# Shaping a nanobody against hydroxymyristoyl-ACP dehydratase

A lysine sits on one strand of hydroxymyristoyl-ACP dehydratase from Bacteroidaceae, offering a binder both a charged tip and a long, greasy stem. It and its neighbours form the site addressed here by a 114-residue nanobody. All structures and binding outcomes below are computed, not measured.

Target sequence: MLLENFYKIIHIKEREDGKQEIEIELNPGHVLYQGHFPGQPVVPGVCTLQIIKESAEQIASQPLQYVQIASSKFLSAINPLETPLLQLFIRLEKTEEHLFKLQAEGICNGKEFIKLKAVLMASKYQ

Starting nanobody: QVQLVESGGGLVQAEGSLRLSCLVSGDFDIYYMMGWYRQAPGKQREFVARITKFGSTDYADSVRGRFTISKDNSKKTLYLQMGSLQPEDTAVYYCRLLSFDDYWGQGTQVTVSS

Backbone model:
């Protein structure tokens, strides 16, 4: 697991429109930021994808893995020392046996940092 | 945009065979799962067969052993080999690319006479 002690989920709340709202607190002291980047920590894009996947696993109550990225837009950089709080909005819909359609949007300090559409699969059926 | 063009449908006698093709415009290798569905008049569209990016297949019980799904990545084509056809297999057959926004073909008619 790449992301030990990288973040924690503070809050999960189901909205009336069926989306899940997830509040994330980053650990700005994580060792990863020593190399990415010295003097100017930036959350790597792959880490945001991992956080979204792990949030979807909480929603679905089972291990998942990405099997298809339909679209991904990395819209702004995140400096965890400036803004350690992320807000995710996730829709997760089961559409085939062991497949889930994922739509996610992330906001940090009032700015959108990611828009993601993906397909995930339950890991124990791979 | 992605376009799906089905072909290979037609009229066939019972116990006959047909091979359906679905030609995909655009990217082909990005889709984890592809499949065939069918809809008989007055009935809901039903699953027939699916294949994953890595070649794993699954079939509806009503066609297992008679139909074979396959794909050719170089030709960007999904196939359905249909054997031992029965009148109950009469339907419009649709190919599908599973994505966040699923893509469907326009359908090809298969009619099996007794």
């Amino acid at each position: 697991m790449l992301l030990e002690n990288f973040y924690k989920i503070i809050h999960i709340k189901e909205r009336e429109d069926g989306k899940q709202e997830i509040e994330i607190e980053l650990n700005p002291g994580h060792v990863l930021y020593q190399g990415h980047f010295p003097g100017q920590p930036v959350v790597p894009g792959v880490c945001t994808l991992q956080i979204i996947k792990e949030s979807a696993e909480q929603i679905a109550s089972q291990p998942l893995q990405y099997v298809q990225i339909a679209s991904s837009k990395f819209l702004s950089a995140i400096n965890p020392l400036e803004t350690p709080l992320l807000q995710l909005f996730i829709r997760l819909e089961k559409t085939e046996e062991h497949l889930f359609k994922l739509q996610a949007e992330g906001i940090c300090n009032g700015k959108e940092f990611i828009k993601l559409k993906a397909v995930l699969m339950a890991s124990k059926y791979q | 945009q992605v376009q799906l063009v089905e072909s290979g449908g037609g009229l066939v006698q019972a116990e006959g065979s047909l091979r359906l093709s679905c030609l995909v415009s655009g990217d082909f290798d990005i889709y984890y799962m592809m499949g065939w569905y069918r809809q008989a008049p007055g009935k809901q569209r039903e699953f027939v067969a699916r294949i994953t990016k890595f070649g794993s297949t699954d079939y509806a019980d009503s066609v297992r052993g008679r139909f074979t799904i396959s794909k050719d990545n170089s030709k960007k084509t999904l196939y359905l080999q249909m054997g031992s056809l029965q009148p109950e297999d009469t339907a419009v057959y649709y190919c599908r690319l599973l994505s966040f926004d699923d893509y469907w073909g326009q359908g090809t008619q298969v009619t099996v006479s007794s």

Numbering runs sequentially along each chain rather than by an antibody scheme. At the start, the binder's CDR3 loop gathers around that lysine, target Lys101. Binder Asp102 forms a salt bridge with it, and the backbones of binder Ser99 and Phe100 hydrogen-bond to it. Phe100 lies against target Lys101, Leu102, Gln103 and Lys117. Binder Arg50 and Arg96 pair with target Glu96, while binder Tyr32, Met33 and Leu98 meet target Leu99.

Each candidate carries two mutations of the template, meaning the best nanobody so far.

1. Is predicted binding gained or reduced with Met33→Phe/Phe100→Trp? Result: reduced, so the template stays. Binder Met33 in CDR1 rests on target Leu99, and binder Phe100 sits by target Lys101 and Lys117. Both replacements add bulk, but the candidate has no reliable pose to show whether either crowds the site.

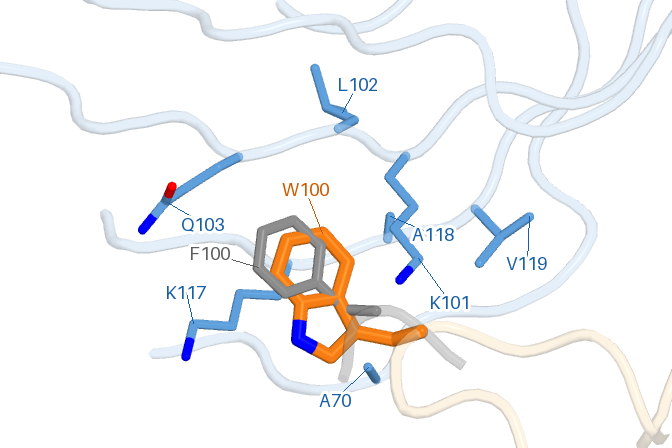
Phe100→Trp near target Lys101, Gln103 and Lys117, with the old side chain gray, the new one orange and target residues blue. Dashes in these pictures mark polar contacts in a single prediction; only those that persist from model to model count as bonds in the text.

2. How does Tyr32→Val/Ser99→Gly fare against the target compared with the template? Result: it is predicted to fare better, and becomes the template. In CDR1, Val32 keeps the tyrosine's contacts with target Val67 and Leu99 and trades Met121 for Val119, so a compact hydrocarbon meets three others. Gly99 gives up serine's hydrogen bonds to target Gln68 and Lys101. The backbone bond of binder Phe100 moves from target Lys101 to Gln68, and binder Lys53 and Phe54 reach target Val67. Smaller residues may let the loops settle differently, though neither mutation can be credited alone.

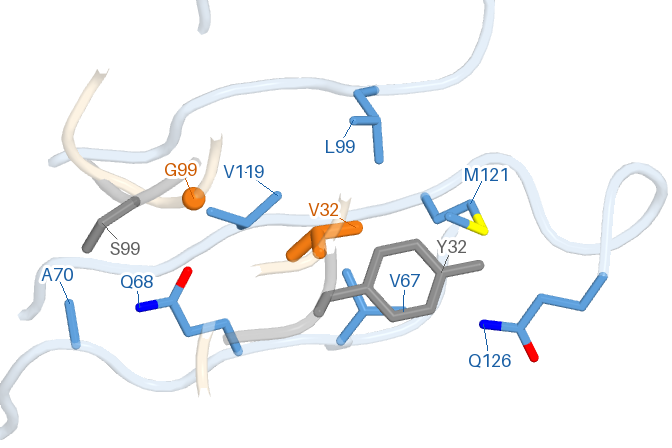
Tyr32→Val/Ser99→Gly with target Val67, Gln68, Leu99, Val119 and Met121.

3. True or false: Val32→Asn/Phe54→Ile changes predicted binding very little? Result: false; it deteriorates, and the template stays. Asn32 hydrogen-bonds to target Gln68 but leaves the hydrophobic patch that valine covers. In CDR2, Ile54 touches target Gln126 instead of Val67 and Met121. The new polar contact probably does not repay the lost nonpolar packing.

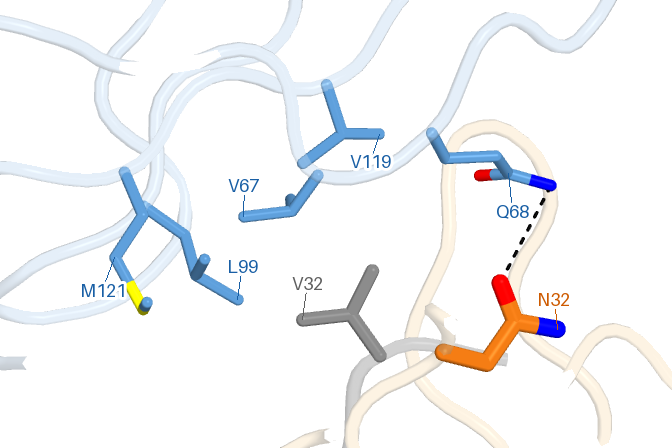
Val32→Asn with target Val67, Gln68, Leu99 and Val119.

4. Does Val32→Ile/Phe100→Leu leave affinity intact? Result: no, predicted affinity drops sharply, and both mutations are discarded. In the template, the ring of Phe100 spans target Ala70, Lys101, Gln103, Lys117 and Ala118. The candidate cannot be placed with confidence. Both swaps preserve hydrophobicity, which suggests that shape matters at one position or both.

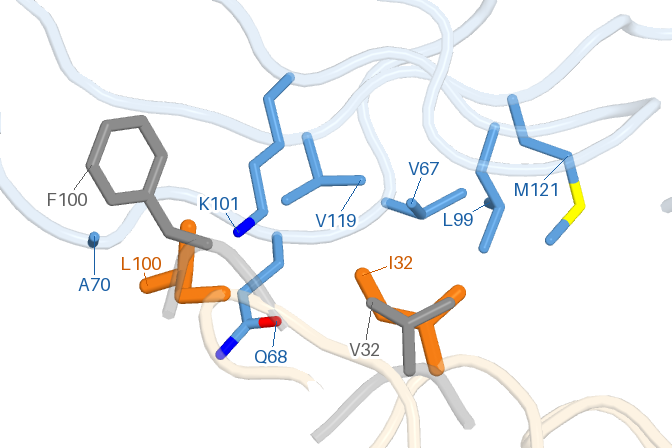
Val32→Ile/Phe100→Leu with target Val67, Ala70, Leu99 and Lys101.

5. Is binding gained or reduced with Ile30→His/Val32→Met? Result: greatly reduced in the prediction, so the template holds. Ile30 in CDR1 only grazes target Gln68, whereas Val32 nestles against target Val67, Leu99 and Val119. A long, flexible methionine may suit that patch poorly, but there is no dependable pose to check.

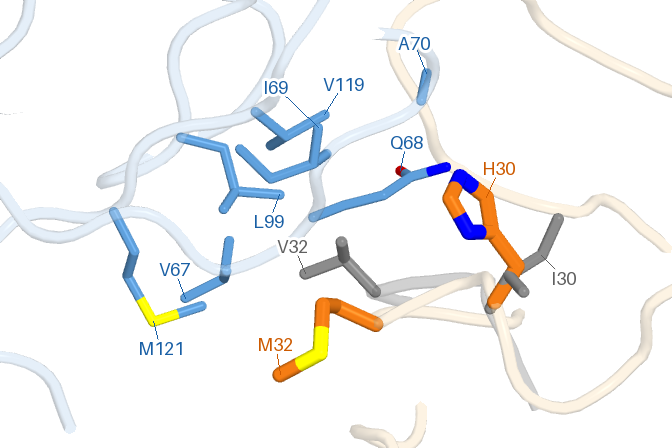
Ile30→His/Val32→Met laid onto the template's pose, near target Val67, Gln68 and Leu99.

6. How does Arg50→Trp/Leu98→Arg compare with the template? Result: it is predicted to fare far worse, and is dropped. Position 50 in CDR2 has no lasting target contact in either design. Leu98 in CDR3 leans on target Glu96, and Arg98 adds a salt bridge there, plus contact with target Thr95 and Leu99. These apparent gains do not explain the outcome.

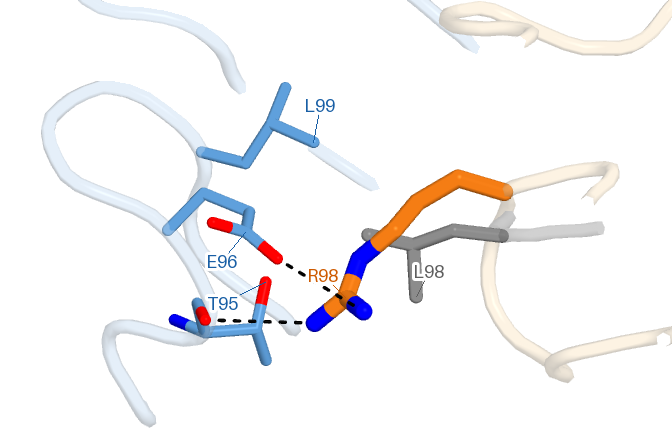
Leu98→Arg with target Thr95, Glu96 and Leu99.

7. True or false: Phe54→Tyr/Phe100→Gly makes little difference to binding? Result: false; modelled binding deteriorates badly, and the template remains. Tyrosine adds a hydroxyl to a ring that touches target Val67 and Met121, while glycine removes the ring lying against target Lys101 and Lys117. That lost surface is a plausible cause, although no trustworthy pose emerges.

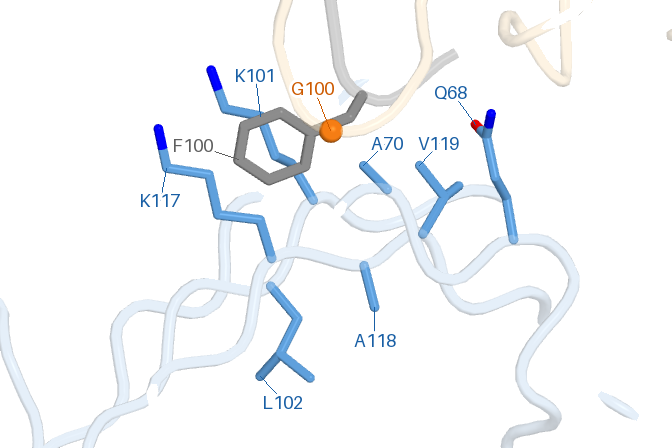
Phe100→Gly with target Ala70, Lys101, Lys117 and Ala118.

8. Does affinity survive Val32→Ser/Gly99→Ile? Result: no, computed affinity falls steeply, and neither mutation is kept. Serine brings a polar group to the target's hydrophobic patch, and isoleucine adds a branched side chain where glycine skims target Gln68 and Val119. Either could be costly, and the pose is too uncertain to tell.

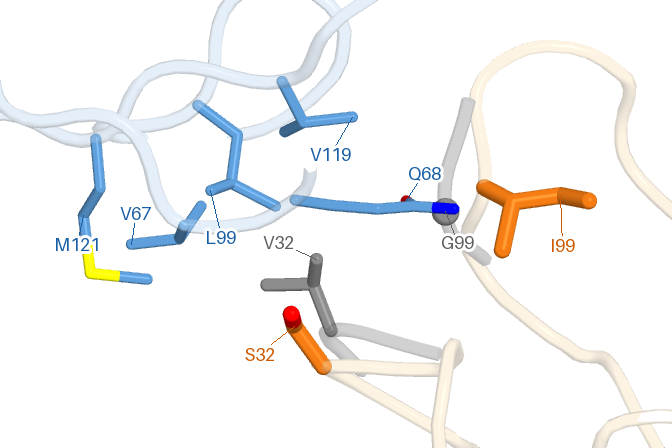
Val32→Ser/Gly99→Ile laid onto the template's pose, near target Val67, Gln68, Leu99 and Val119.

9. Does Ile30→Val/Gly99→Ile raise or lower predicted binding? Result: it lowers it greatly, leaving the template in place. Both original residues only brush the target, yet the candidate finds no convincing pose. Trimming Ile30 is a modest change, so suspicion falls on Ile99, shared with the previous candidate.

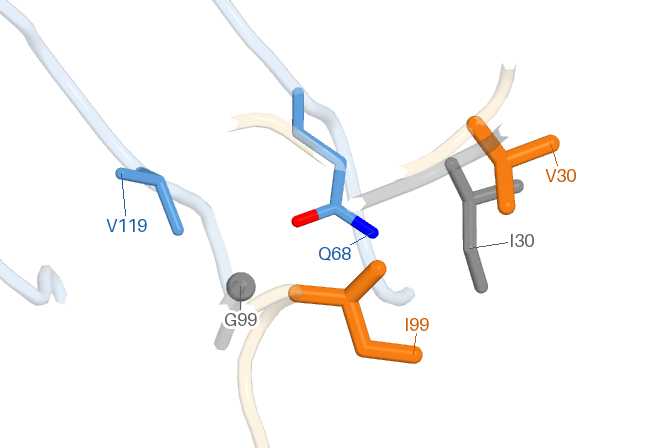
Ile30→Val/Gly99→Ile with target Gln68 and Val119.

10. How does Ile30→Asn/Met33→Phe fare against the target? Result: it is predicted to fare far better, and becomes the template. Where isoleucine hardly reaches target Gln68, Asn30 packs against it and hydrogen-bonds to it through both backbone and side chain. It also bonds to the backbone of target Ile69. An amide can both donate and accept hydrogen bonds, which suits an exposed strand. Phe33 largely gives up methionine's contacts with target Glu96 and Leu99. Elsewhere, binder Phe100 regains its backbone bond to target Lys101, while binder Lys53 and Phe54 release target Val67. The contacts point toward Asn30, but the paired mutations leave its share unproven.

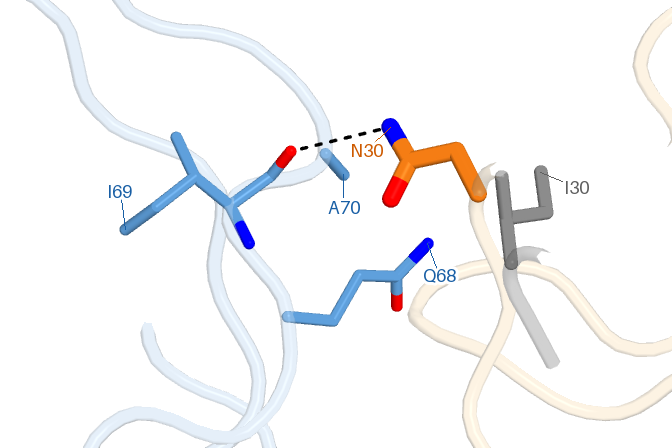
Ile30→Asn with target Gln68, Ile69 and Ala70.

11. True or false: Gly99→Leu/Phe100→Thr hardly alters binding? Result: false; expected binding is much weaker, and the template stays. Its Phe100 now bonds through the backbone to both target Gln68 and Lys101. Threonine offers far less packing surface than the ring, and leucine may crowd the loop next door, though the candidate's placement is unresolved.

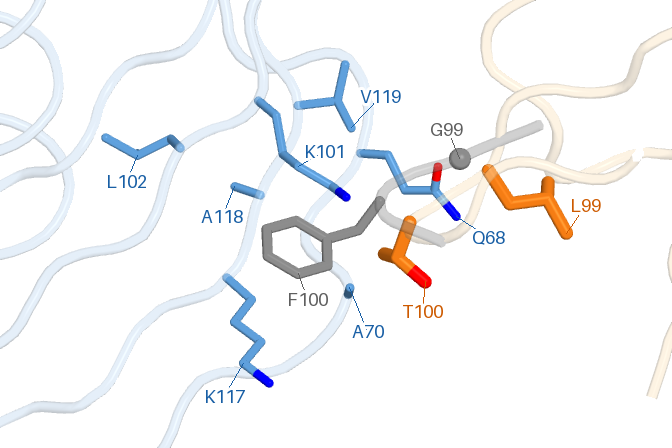
Gly99→Leu/Phe100→Thr with target Gln68, Ala70, Lys101 and Lys117.

12. Does Tyr31→Arg/Gly99→Gln preserve affinity? Result: no, predicted affinity drops a long way, and the candidate is set aside. Tyr31 in CDR1, like Gly99, makes only glancing contact with target Gln68. No firm pose results, but the outcome fits the idea that binder position 99 resists large side chains, even polar ones.

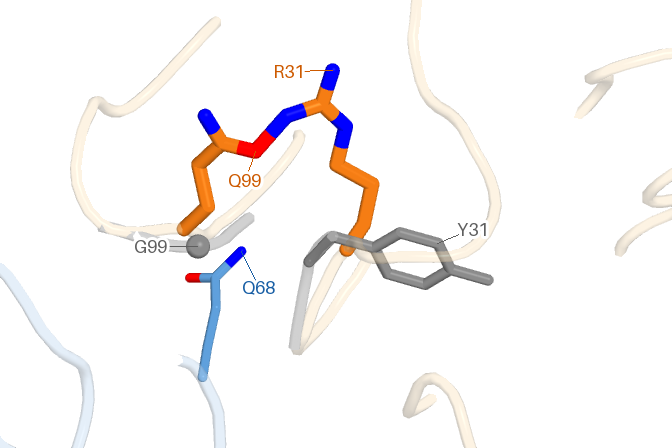
Tyr31→Arg/Gly99→Gln with target Gln68.

13. Is binding gained or reduced with Asn30→Asp/Val32→Tyr? Result: predicted binding is heavily reduced, so the template stands. Asp30 loses the hydrogen bonds to target Gln68 and Ile69, plausibly because a carboxylate cannot donate as an amide does. Tyr32 touches target Val67 and Met121 but misses Leu99 and Val119. Binder Phe100 also loses its backbone bond to target Lys101.

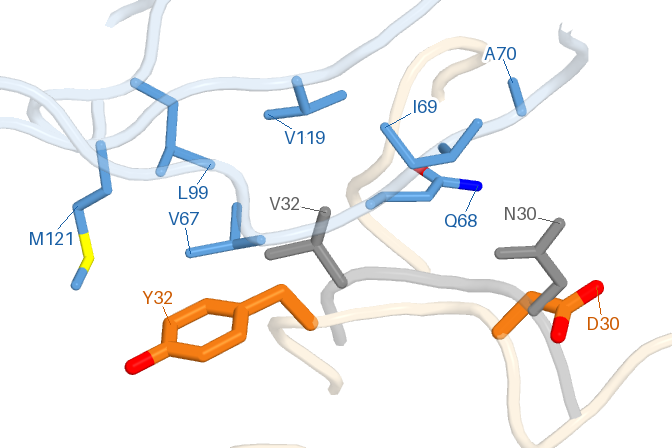
Asn30→Asp/Val32→Tyr with target Val67, Gln68, Ile69 and Met121.

14. How does Asn30→Met/Phe100→His measure up to the template? Result: it fares far worse in the model, and is not kept. Methionine lacks the amide that engages target Gln68 and Ile69, and histidine offers the target's lysines a smaller, more polar ring. Without a credible pose, both explanations remain inferences.

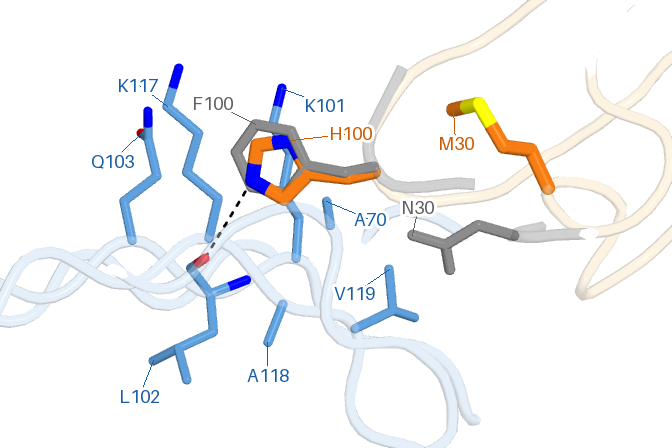
Asn30→Met/Phe100→His with target Ala70, Lys101, Gln103 and Lys117.

15. True or false: Arg96→Ser/Phe100→Ile changes binding very little? Result: false; computed binding deteriorates severely, and the template is retained. Ser96 in CDR3 loses the salt bridge to target Glu96. Ile100 keeps both backbone bonds, but its packing moves from target Lys101 and Gln103 toward Gln68 and Val119. The pose shifts, giving binder Phe33 more contact while binder Asn30 loses its bond to target Ile69. The cost may therefore be spread across the interface.

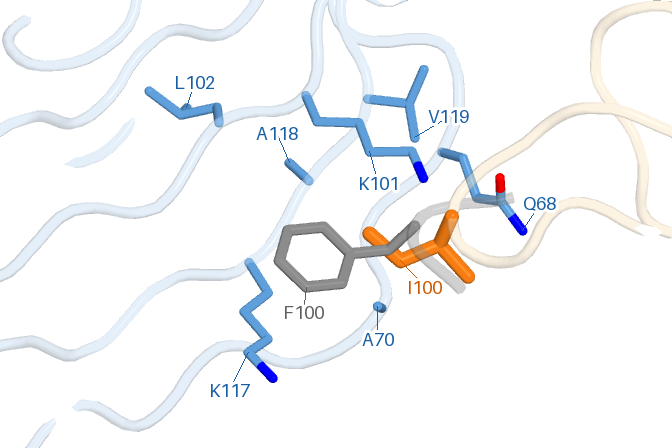
Phe100→Ile with target Gln68, Ala70, Lys101 and Val119.

16. Does Asn30→Val/Arg96→Tyr leave affinity intact? Result: no, modelled affinity drops sharply, and the template is unchanged. Val30 scarcely meets target Gln68, and Tyr96 loses the charge pairing with target Glu96. Binder Lys53 and Phe54 return to target Val67, and binder Phe33 settles on target Leu99, apparently without making up for those polar losses.

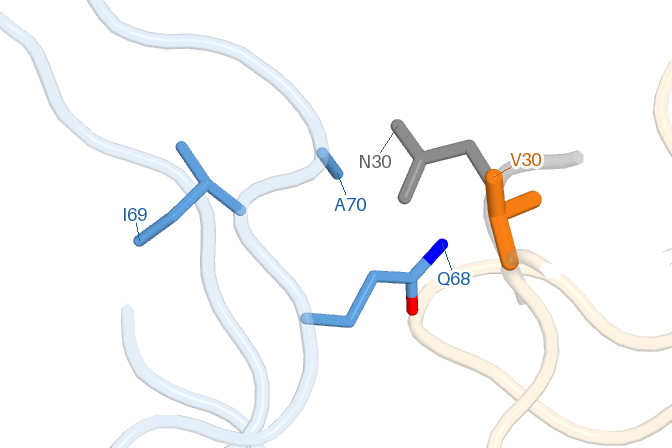
Asn30→Val with target Gln68, Ile69 and Ala70.

17. Is predicted binding strengthened or weakened by Gly99→Lys/Phe100→Leu? Result: greatly weakened, so neither mutation carries forward. Lysine brings length and positive charge to a loop near target Lys101 and Lys117, while leucine removes the flat ring that lies against them. Both could hurt, but no pose is secure enough to show how.

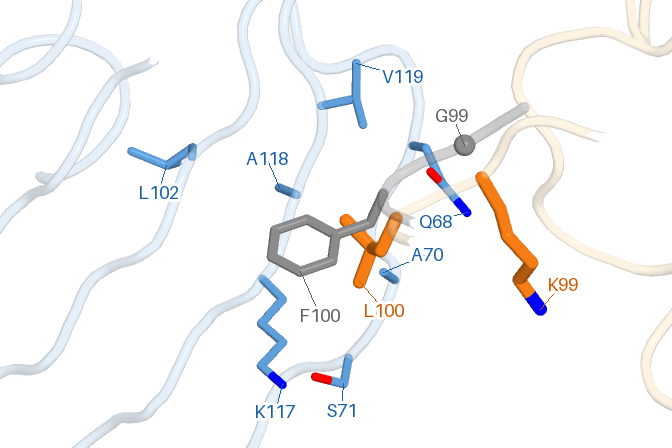
Gly99→Lys/Phe100→Leu laid onto the template's pose, near target Gln68, Ala70 and Lys117.

18. How does Val32→Leu/Gly99→Leu fare beside the template? Result: it is predicted to fare far worse, and is discarded. Binder Val32 and Gly99 both lie near target Val119, so enlarging them together may overfill that region, however well leucine matches its greasy character. The candidate yields no clear binding geometry.

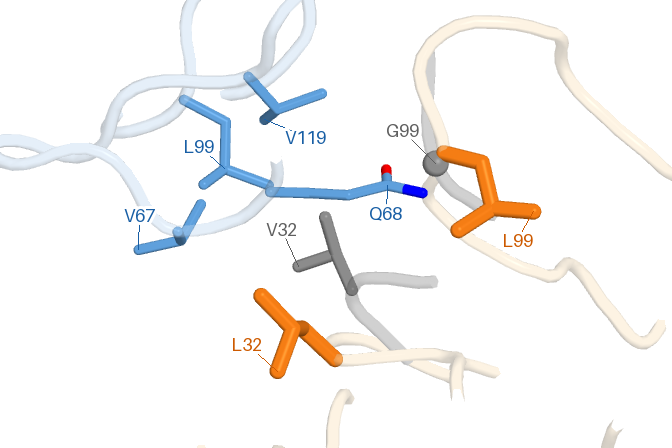
Val32→Leu/Gly99→Leu with target Val67, Gln68, Leu99 and Val119.

19. True or false: Tyr31→Trp/Gly99→Ala leaves binding much the same? Result: false; predicted binding deteriorates, and the template stays. Both new residues touch the target as lightly as the old ones, but binder Phe100 loses its backbone bond to target Lys101. Even a methyl group at position 99 may disturb the loop, although Trp31 could contribute.

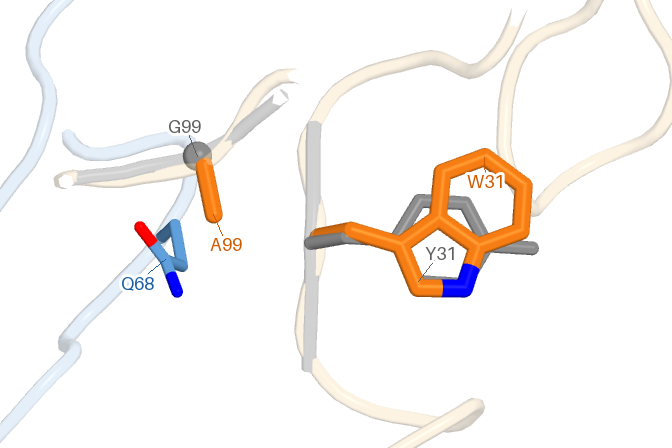
Tyr31→Trp/Gly99→Ala with target Gln68.

The best design overall is candidate 10, which carries Ile30→Asn/Tyr32→Val/Met33→Phe/Ser99→Gly relative to the start. It is predicted to bind far better than the starting nanobody, and its interface is modelled with confidence.

Final nanobody: QVQLVESGGGLVQAEGSLRLSCLVSGDFDNYVFMGWYRQAPGKQREFVARITKFGSTDYADSVRGRFTISKDNSKKTLYLQMGSLQPEDTAVYYCRLLGFDDYWGQGTQVTVSS

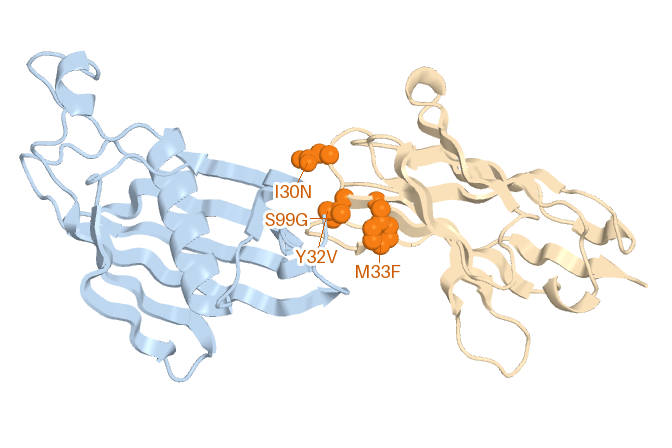
The final complex, with the target pale blue, the binder pale orange and side chains that differ from the start as orange spheres.

What does this target want from a binder? Mutations always come in pairs here, so the preferences are inferred, but the predictions favor an interface carried by binder positions 30, 32, 96, 98 and 100. In CDR1, they favor asparagine at 30 to hydrogen-bond with target Gln68 and Ile69, and a compact valine at 32 against target Val67, Leu99 and Val119. In CDR3, they favor arginine at 96 and leucine at 98 around target Glu96, and glycine at 99, probably for space or backbone freedom. At 100 they favor phenylalanine, its ring against target Ala70, Lys101, Gln103, Lys117 and Ala118 and its backbone bonded to target Gln68 and Lys101.

The predictions disfavor candidates that lose the amide at 30, put a larger or polar residue at 32, remove the charge at 96, add bulk at 99 or replace the ring at 100. They also counsel against judging by contacts alone: a candidate with an extra salt bridge can rank far lower, and a glycine that hardly meets the target can be worth keeping.